# Shaping a minibinder against a clostridial DUF3277 family protein

The target, a DUF3277 family protein from Clostridia: MGTVKTYSSRQVMIAFGNHSVSGYADDSFVTIEAKGDGVMSKTGCDGEIARAIDPNDQYSIKVVVLQTSPTNKFLQDKYTLDKKTGNGTFPVLIKDLKGGTLFSCDEAWVTKPASRVYGKDTNNREWTIETGAGELKEG

The starting design, a 69-residue minibinder: DEDDDDEDEEIEDIKGFIPIAAAMLKELKEEGDPEFAEILRRLEKRLERRLRRLKERRARKRREKKKRR

The predicted pose of the binder on its target:
Amino acid sequence: MGTVKTYSSRQVMIAFGNHSVSGYADDSFVTIEAKGDGVMSKTGCDGEIARAIDPNDQYSIKVVVLQTSPTNKFLQDKYTLDKKTGNGTFPVLIKDLKGGTLFSCDEAWVTKPASRVYGKDTNNREWTIETGAGELKEG
Amino acid sequence: DEDDDDEDEEIEDIKGFIPIAAAMLKELKEEGDPEFAEILRRLEKRLERRLRRLKERRARKRREKKKRR
Repeated sequence: MGTVKTYSSRQVMIAFGNHSVSGYADDSFVTIEAKGDGVMSKTGCDGEIARAIDPNDQYSIKVVVLQTSPTNKFLQDKYTLDKKTGNGTFPVLIKDLKGGTLFSCDEAWVTKPASRVYGKDTNNREWTIETGAGELKEG
Repeated sequence: DEDDDDEDEEIEDIKGFIPIAAAMLKELKEEGDPEFAEILRRLEKRLERRLRRLKERRARKRREKKKRR
């Protein structure tokens, strides 16, 4: 299982390419999850314990923003470009201002158009972003 | 010309990202966390290499376009 992080809107800075993300939802607006299984163990038929390292360094990032956020246009345009051309990838940096968390990757892409999220802040938009090899550091 | 537009967008994203990332990480560098500084250094180095490759690819396409005329 990978690492899961949830951040409040006032404590996290996110850069997607040349765009600084804004207009975050009030609660649980960023999630960073490793897609690989990390370090695994298996019990063999003879009872030995074997360790395996998953080489998959991809992450999944979910960002929830208000319907009015300019981030919606940026991400939708990247999705459309990527669907048409395969060239809609962008670098990512995410920095937690209160904690010591830093995430970075050279390439990320929008996997699908935004989902609608209803709750205390109605008409939110959830974007799902996959990455190439990423690096997550905890402070 | 549309192929150039695709590369131009990717080039502009990386060009814009580097100073944004540097500004976001400046406080961390000044606070002396060597792990964050190393992450920034590696990221900047990889992105600068990618930017160079994209610019060279764009320049090659522009030379080929001139030869066809």

The site centres on target strands carrying A15, V92, L93 and L102, with P91 and G17 in adjoining loops. Binder helix 1 crosses this largely nonpolar surface and extends to a target helix bearing K78, L81 and T85. Binder helix 2 follows a charged rim formed by the target's D106, E107, E135 and K137.

All structures and binding outcomes here are computed predictions, and none comes from an experiment. Each mutant is built on the best design so far, called the parent, and compared with it.

## Helix 1 and the central strands

What does D6A, near the start of helix 1, do to the design? It improves predicted binding. The aspartate rests against target T85, whereas the alanine nestles among L81, T85 and N87. Elsewhere, binder E30 reaches target K95, and binder R50 loses its salt bridge to target E107. A small, uncharged side chain probably lets the two helices fit together more closely. D6A is carried forward.

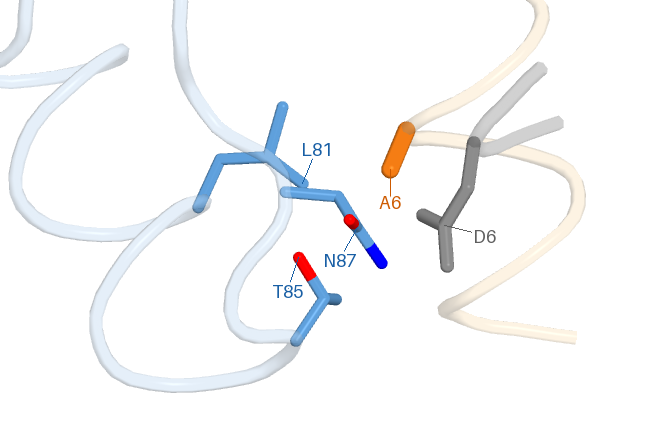
D6A is shown with the old side chain in gray, the new one in orange, and target L81, T85 and N87 in blue. Throughout, dashed lines are the polar contacts of just the one model drawn; the text follows the consensus of the predictions, so the two can differ.

How does E12Q+F17L+L47V fare? It ranks far worse, and the model cannot place the binder with confidence. In the parent, F17 covers the target's central patch of A15, G17, P91, V92 and L93, and L47 also leans on target P91, while E12 only grazes target N18. Shrinking both nonpolar residues may remove too much support, though no one mutation can be blamed.

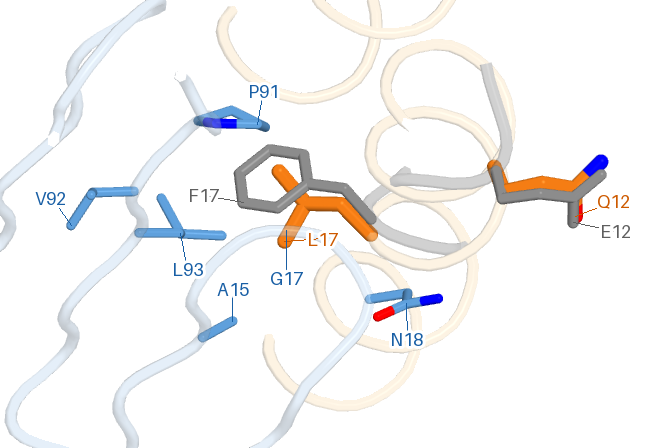
F17L and E12Q appear with target A15, G17, N18, P91, V92 and L93.

What about F17I+E35Y+F36I? Predicted binding is reduced. Isoleucine still reaches the whole central patch, but on helix 2, Y35 touches target K137 without the glutamate's salt bridge. Binder I36 keeps target G100 and L102 while giving up K95, K137 and G139. These losses at the rim could account for the decline.

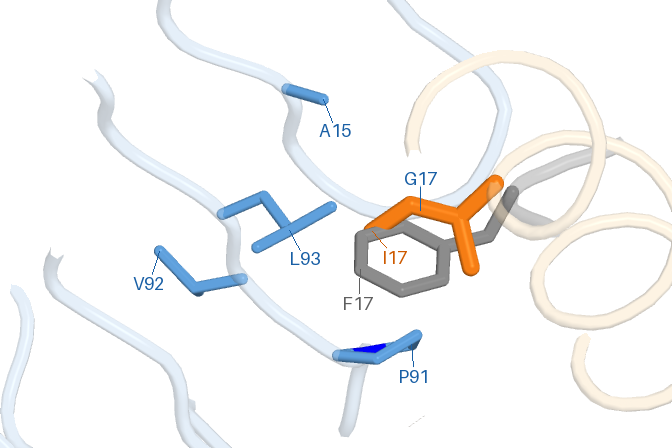
F17I faces target A15, G17, P91, V92 and L93.

Where does A6N+I20L+L25M land? It comes out behind in the prediction. Binder position 20 extends its reach from target N18 to A15 and S20 as well. However, binder N6 retains only target T85, and M25 loses the leucine's contact with target K95. Asparagine resembles the original aspartate in shape and may undo the close fit at position 6.

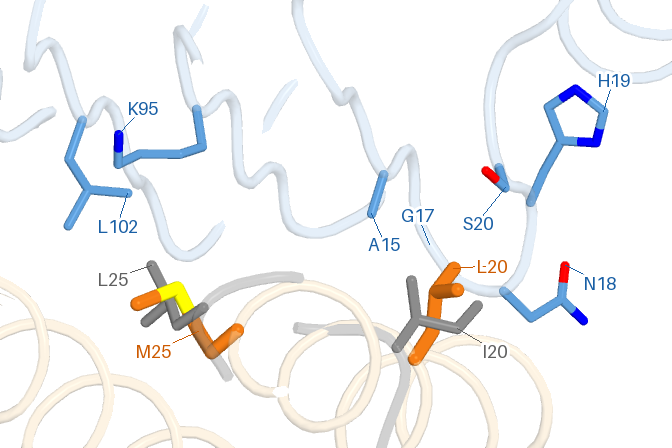
I20L and L25M are drawn near target A15, N18, S20 and K95.

What happens with F17M alone? The mutant ranks worse. Methionine meets the same target residues as phenylalanine, and binder D13 gains a hydrogen bond to the backbone of target N18. Meanwhile binder A6, I20 and L25 lose touch with target N87, N18 and K95, respectively. In this parent, a flexible chain may seat the helix less well than a ring.

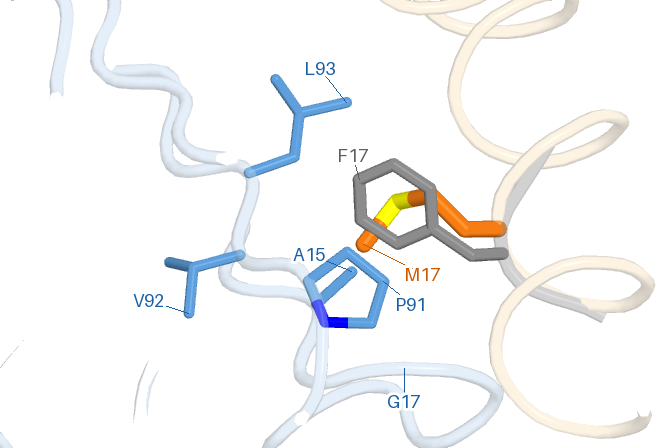
F17M lies against target A15, G17, P91, V92 and L93.

Does A6L help or hurt? It is predicted to impair binding severely. Leucine keeps target L81 and T85 but loses N87, and contacts around target K95 rearrange at the other end of helix 1. Since leucine is also nonpolar, alanine's advantage seems to depend on its small size.

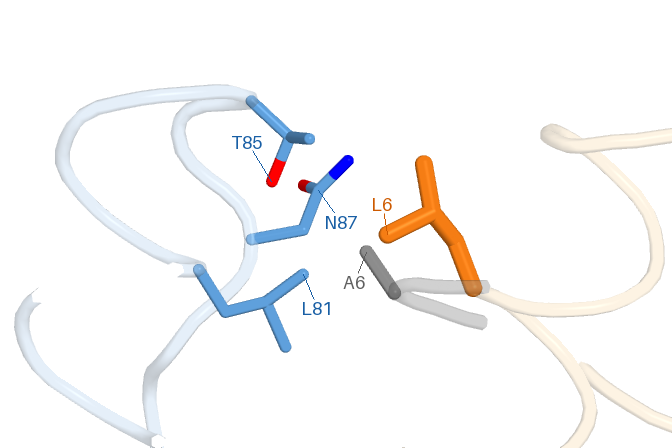
A6L sits beside target L81, T85 and N87.

## Both helices across the sheet

How does D3M+F17M+L43F compare? It comes out ahead in the prediction and becomes the parent. Binder M3 settles against target N87, which the aspartate only brushed, and M17 holds the central patch, again accompanied by D13's hydrogen bond. On helix 2, position 43 trades target D106 for L93, S104 and C105, plausibly a better setting for a nonpolar side chain. Because F17M alone ranks worse, the gain presumably comes from the other mutations or from the combination.

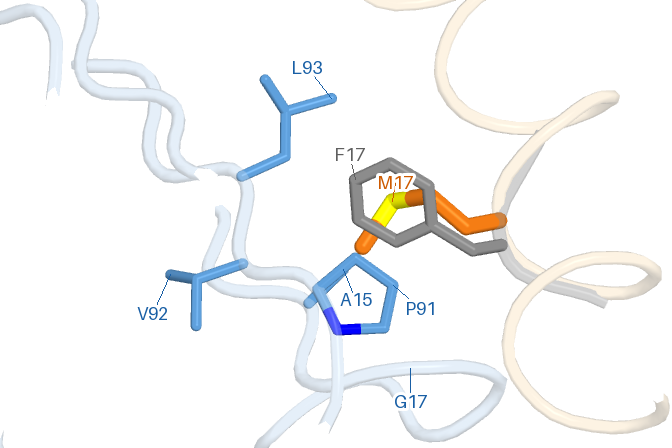
F17M is seen among target A15, G17, P91, V92 and L93.

What follows from A6T+I14L+A21Y? By the model, this mutant is far less likely to bind, and no reliable arrangement emerges. The parent's I14 and A21 only skim target P91 and L93, respectively. Added bulk at binder position 6 or 21 might crowd the interface, but there are no dependable new contacts to confirm that.

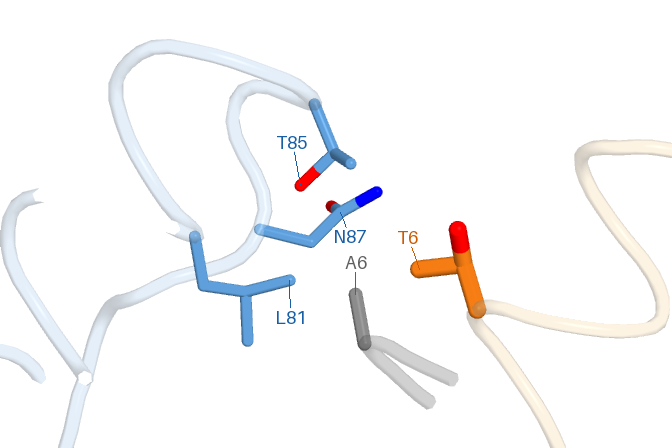
A6T is shown with target L81, T85 and N87.

Does E12A matter? Predicted binding is essentially unchanged, so the parent stays. Glutamate and alanine both make only glancing contact with target N18, suggesting that this side chain contributes little.

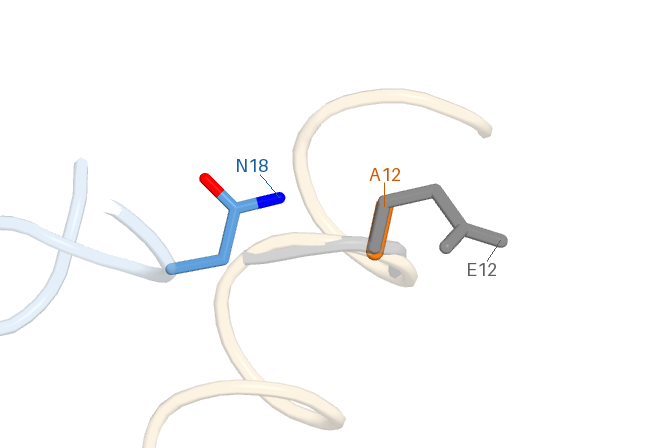
E12A appears next to target N18.

And E2D+E35Q+L40I? It ranks about level with the parent and is not kept. Binder D2 forms a salt bridge with target K84, which E2 hardly reached, while Q35 replaces a salt bridge to target K137 with a hydrogen bond. Binder I40, like the leucine, touches target L93 and L102. The changes may offset one another, or each may be minor.

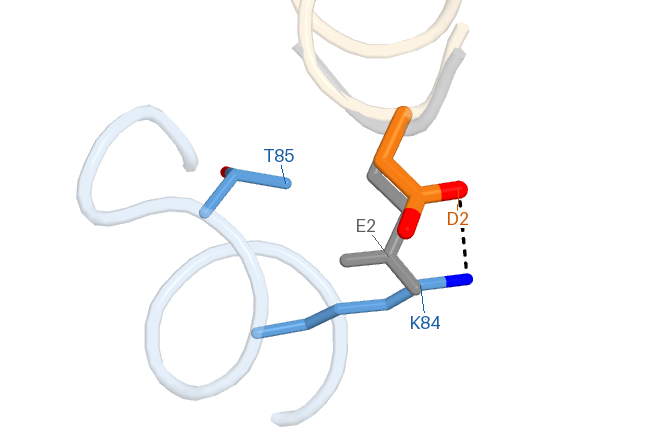
E2D is drawn with target K84 and T85.

What is the effect of D13E+M17V+F43M? Predicted binding is sharply reduced. Binder E13 keeps the salt bridge to target K78 but loses G17 and the hydrogen bond to N18. The short V17 reaches only target G17 and P91, and M43 only target L93. Binder M3 and A6 lose contacts too. Thinner coverage of the centre by both helices is a likely cause.

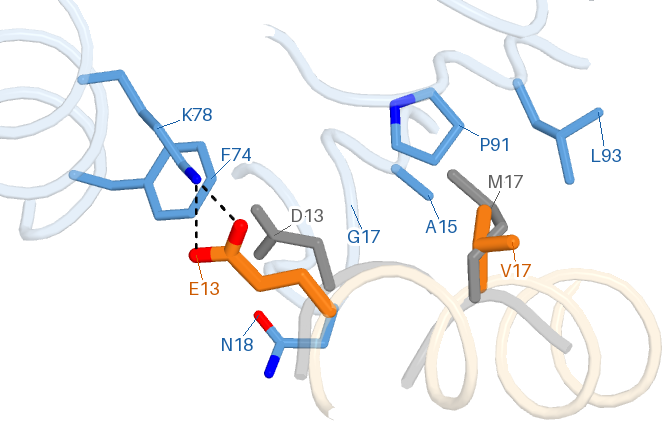
D13E and M17V appear with target A15, G17, N18, K78, P91 and L93.

How does the model judge E9Y+D13F+F43Y? It ranks far worse, with the binder's placement left uncertain. In the parent, E9 and D13 both pair with the positive charge of target K78. Aromatic rings cannot make those salt bridges and need more room, which may explain the result, although the effect of F43Y cannot be separated.

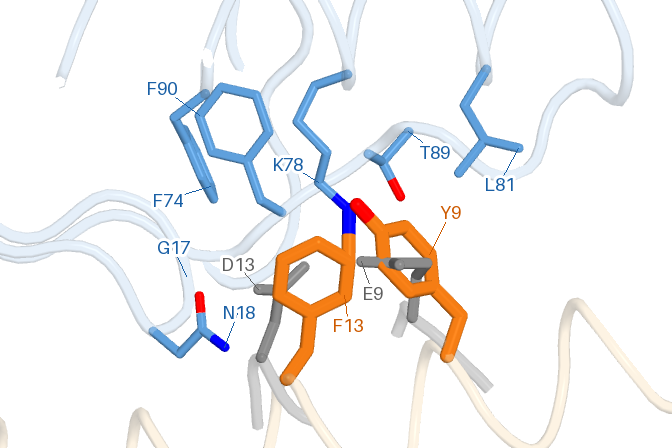
D13F and E9Y are shown near target G17, N18, F74, K78 and L81.

## Polar contacts around the centre

What does R42K+F43Y+R46N do on helix 2? It is predicted to impair binding. Tyrosine keeps the ring's contacts and adds hydrogen bonds to the backbone of target V92 and C105. But binder K42 loses the arginine's salt bridge to target E135, and N46 offers target D106 a hydrogen bond in place of a salt bridge. Long, positively charged arginines appear to suit these acidic rim residues.

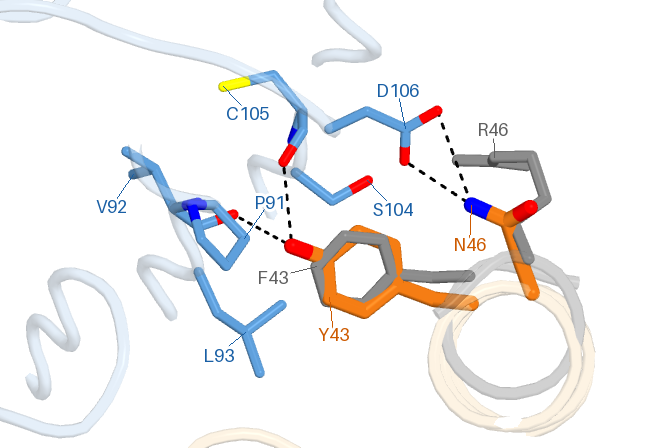
F43Y and R46N face target V92, L93, S104, C105 and D106.

What if D13E is made by itself? The mutant falls behind in the prediction. The salt bridge to target K78 survives, but the longer side chain loses target G17 and rests against N18 without bonding to its backbone. Binder A6 and E9 also lose contacts with the target helix. With charge unchanged, aspartate's shorter reach seems to be what counts.

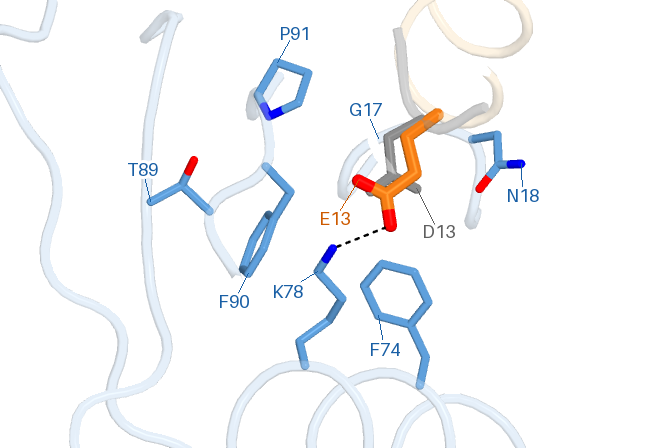
D13E is drawn among target G17, N18, F74 and K78.

Where does A6T+M17N+F43H stand? It ranks worse. Binder T6 adds a hydrogen bond to target N87, and N17 makes one to the backbone of target G17. Yet N17 gives up target A15, V92 and L93, while H43 loses target C105. The new polar bonds apparently cannot make up for less nonpolar coverage.

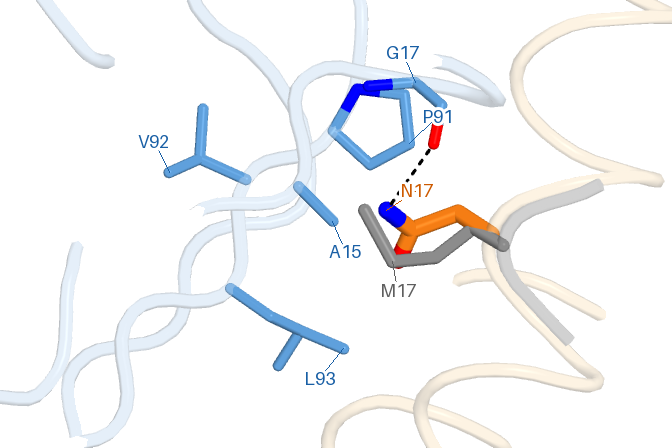
M17N is shown with target A15, G17, P91, V92 and L93.

## The two ends of the interface

How about L40Y, early in helix 2? The model makes this mutant less likely to bind. Tyrosine touches target L93 and L102 just as leucine does, so the contacts do not explain the drop. Its bulk or its hydroxyl may fit poorly there.

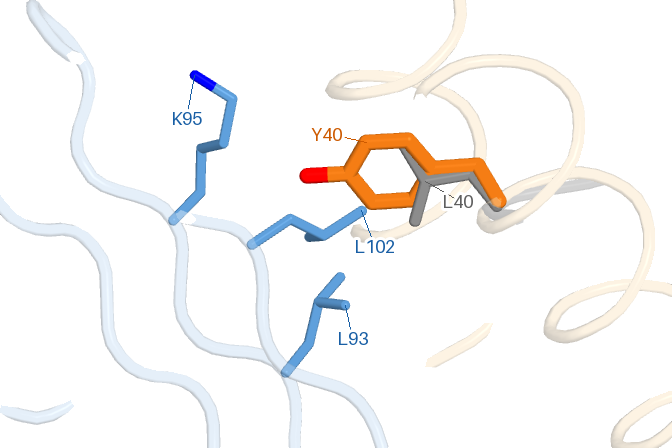
L40Y lies near target L93, K95 and L102.

What comes of M3Q? Predicted binding stays about the same, and M3 is retained. Where methionine lies against target N87, glutamine hydrogen-bonds to it and to the backbone of T85. This polar edge seems to accept either kind of contact.

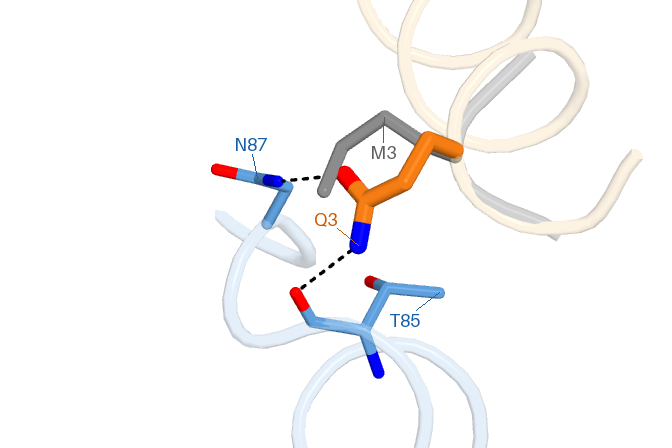
M3Q appears beside target T85 and N87.

How does F36D+L47V+R50M turn out? It comes out far behind in the prediction. Binder D36 forms salt bridges with target K95 and K137 but loses the ring's contacts with L102, E138 and G139. Binder V47 falls short of target P91, and position 50 shifts from brushing target E107 to touching D106. Helix 1 also loses contacts, including D13's hydrogen bond. Lost nonpolar packing may outweigh the new charge pairs.

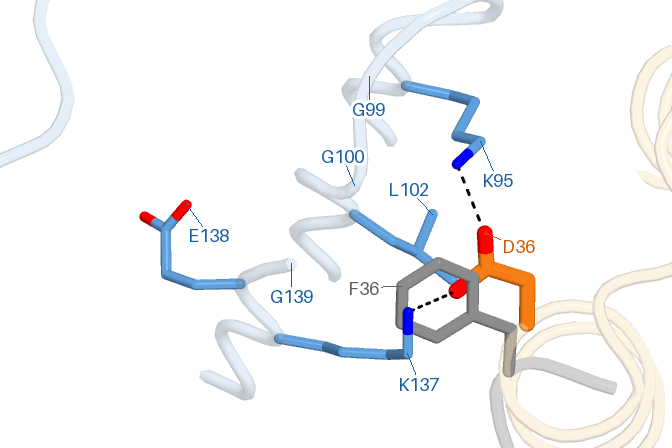
F36D is drawn with target K95, L102, K137, E138 and G139.

What does D5F+F36A+L40V bring? Predicted binding is improved, and these mutations are kept. Binder F5 reaches target L81, whereas the aspartate had no steady partner. Binder A36 retains only target K137, and V40 only target L102. The salt bridge to target K137 passes from binder E35 to D33, binder E9 loses its bridge to target K78, and F43 gains target P91. The new ring may help, or smaller side chains may let helix 2 settle, but these effects are not isolated.

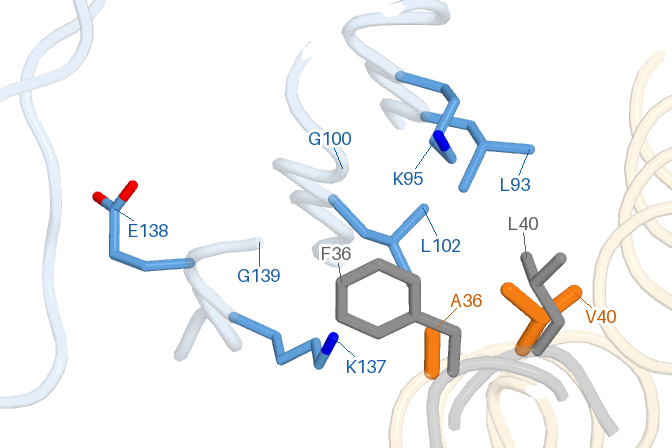
F36A and L40V are shown with target L93, K95, L102 and K137.

## The whole interface

The best design carries D3M+D5F+D6A+F17M+F36A+L40V+L43F. It ranks far better than the start, and its interface is predicted with confidence.

Its sequence: DEMDFAEDEEIEDIKGMIPIAAAMLKELKEEGDPEAAEIVRRFEKRLERRLRRLKERRARKRREKKKRR

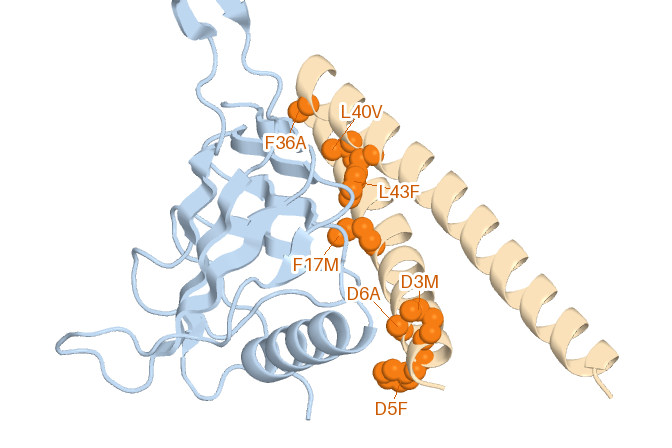
The whole complex shows the target in pale blue and the binder in pale orange, with side chains that differ from the start as orange spheres.

At the centre, the predictions favor sizeable nonpolar side chains from both binder helices: M17 over target A15, G17 and P91 through L93, and F43 against target P91, L93, S104 and C105. Context matters, since methionine ranks below phenylalanine at position 17 when it is the only change. Mutants with shorter or polar residues there all rank worse, as do those shortening binder L47 beside target P91, though each carries other mutations.

Along the target helix, the predictions favor a small alanine at binder position 6 and an aspartate at 13, which reaches both target K78 and the backbone of N18. Binder F5 against target L81 belongs to the best combination, while positions 3 and 12 tolerate the single changes tried. At the rim, the favored design keeps binder R42, R46 and R50 opposite target E135, D106 and E107, with an acidic residue near target K137 and modest nonpolar side chains at binder positions 36 and 40.

The clearest things to avoid, each predicted to impair binding on its own, are leucine at binder position 6, glutamate at 13 and tyrosine at 40. More tentatively, the predictions disfavor giving up nonpolar coverage of the target's strands in exchange for extra hydrogen bonds or salt bridges.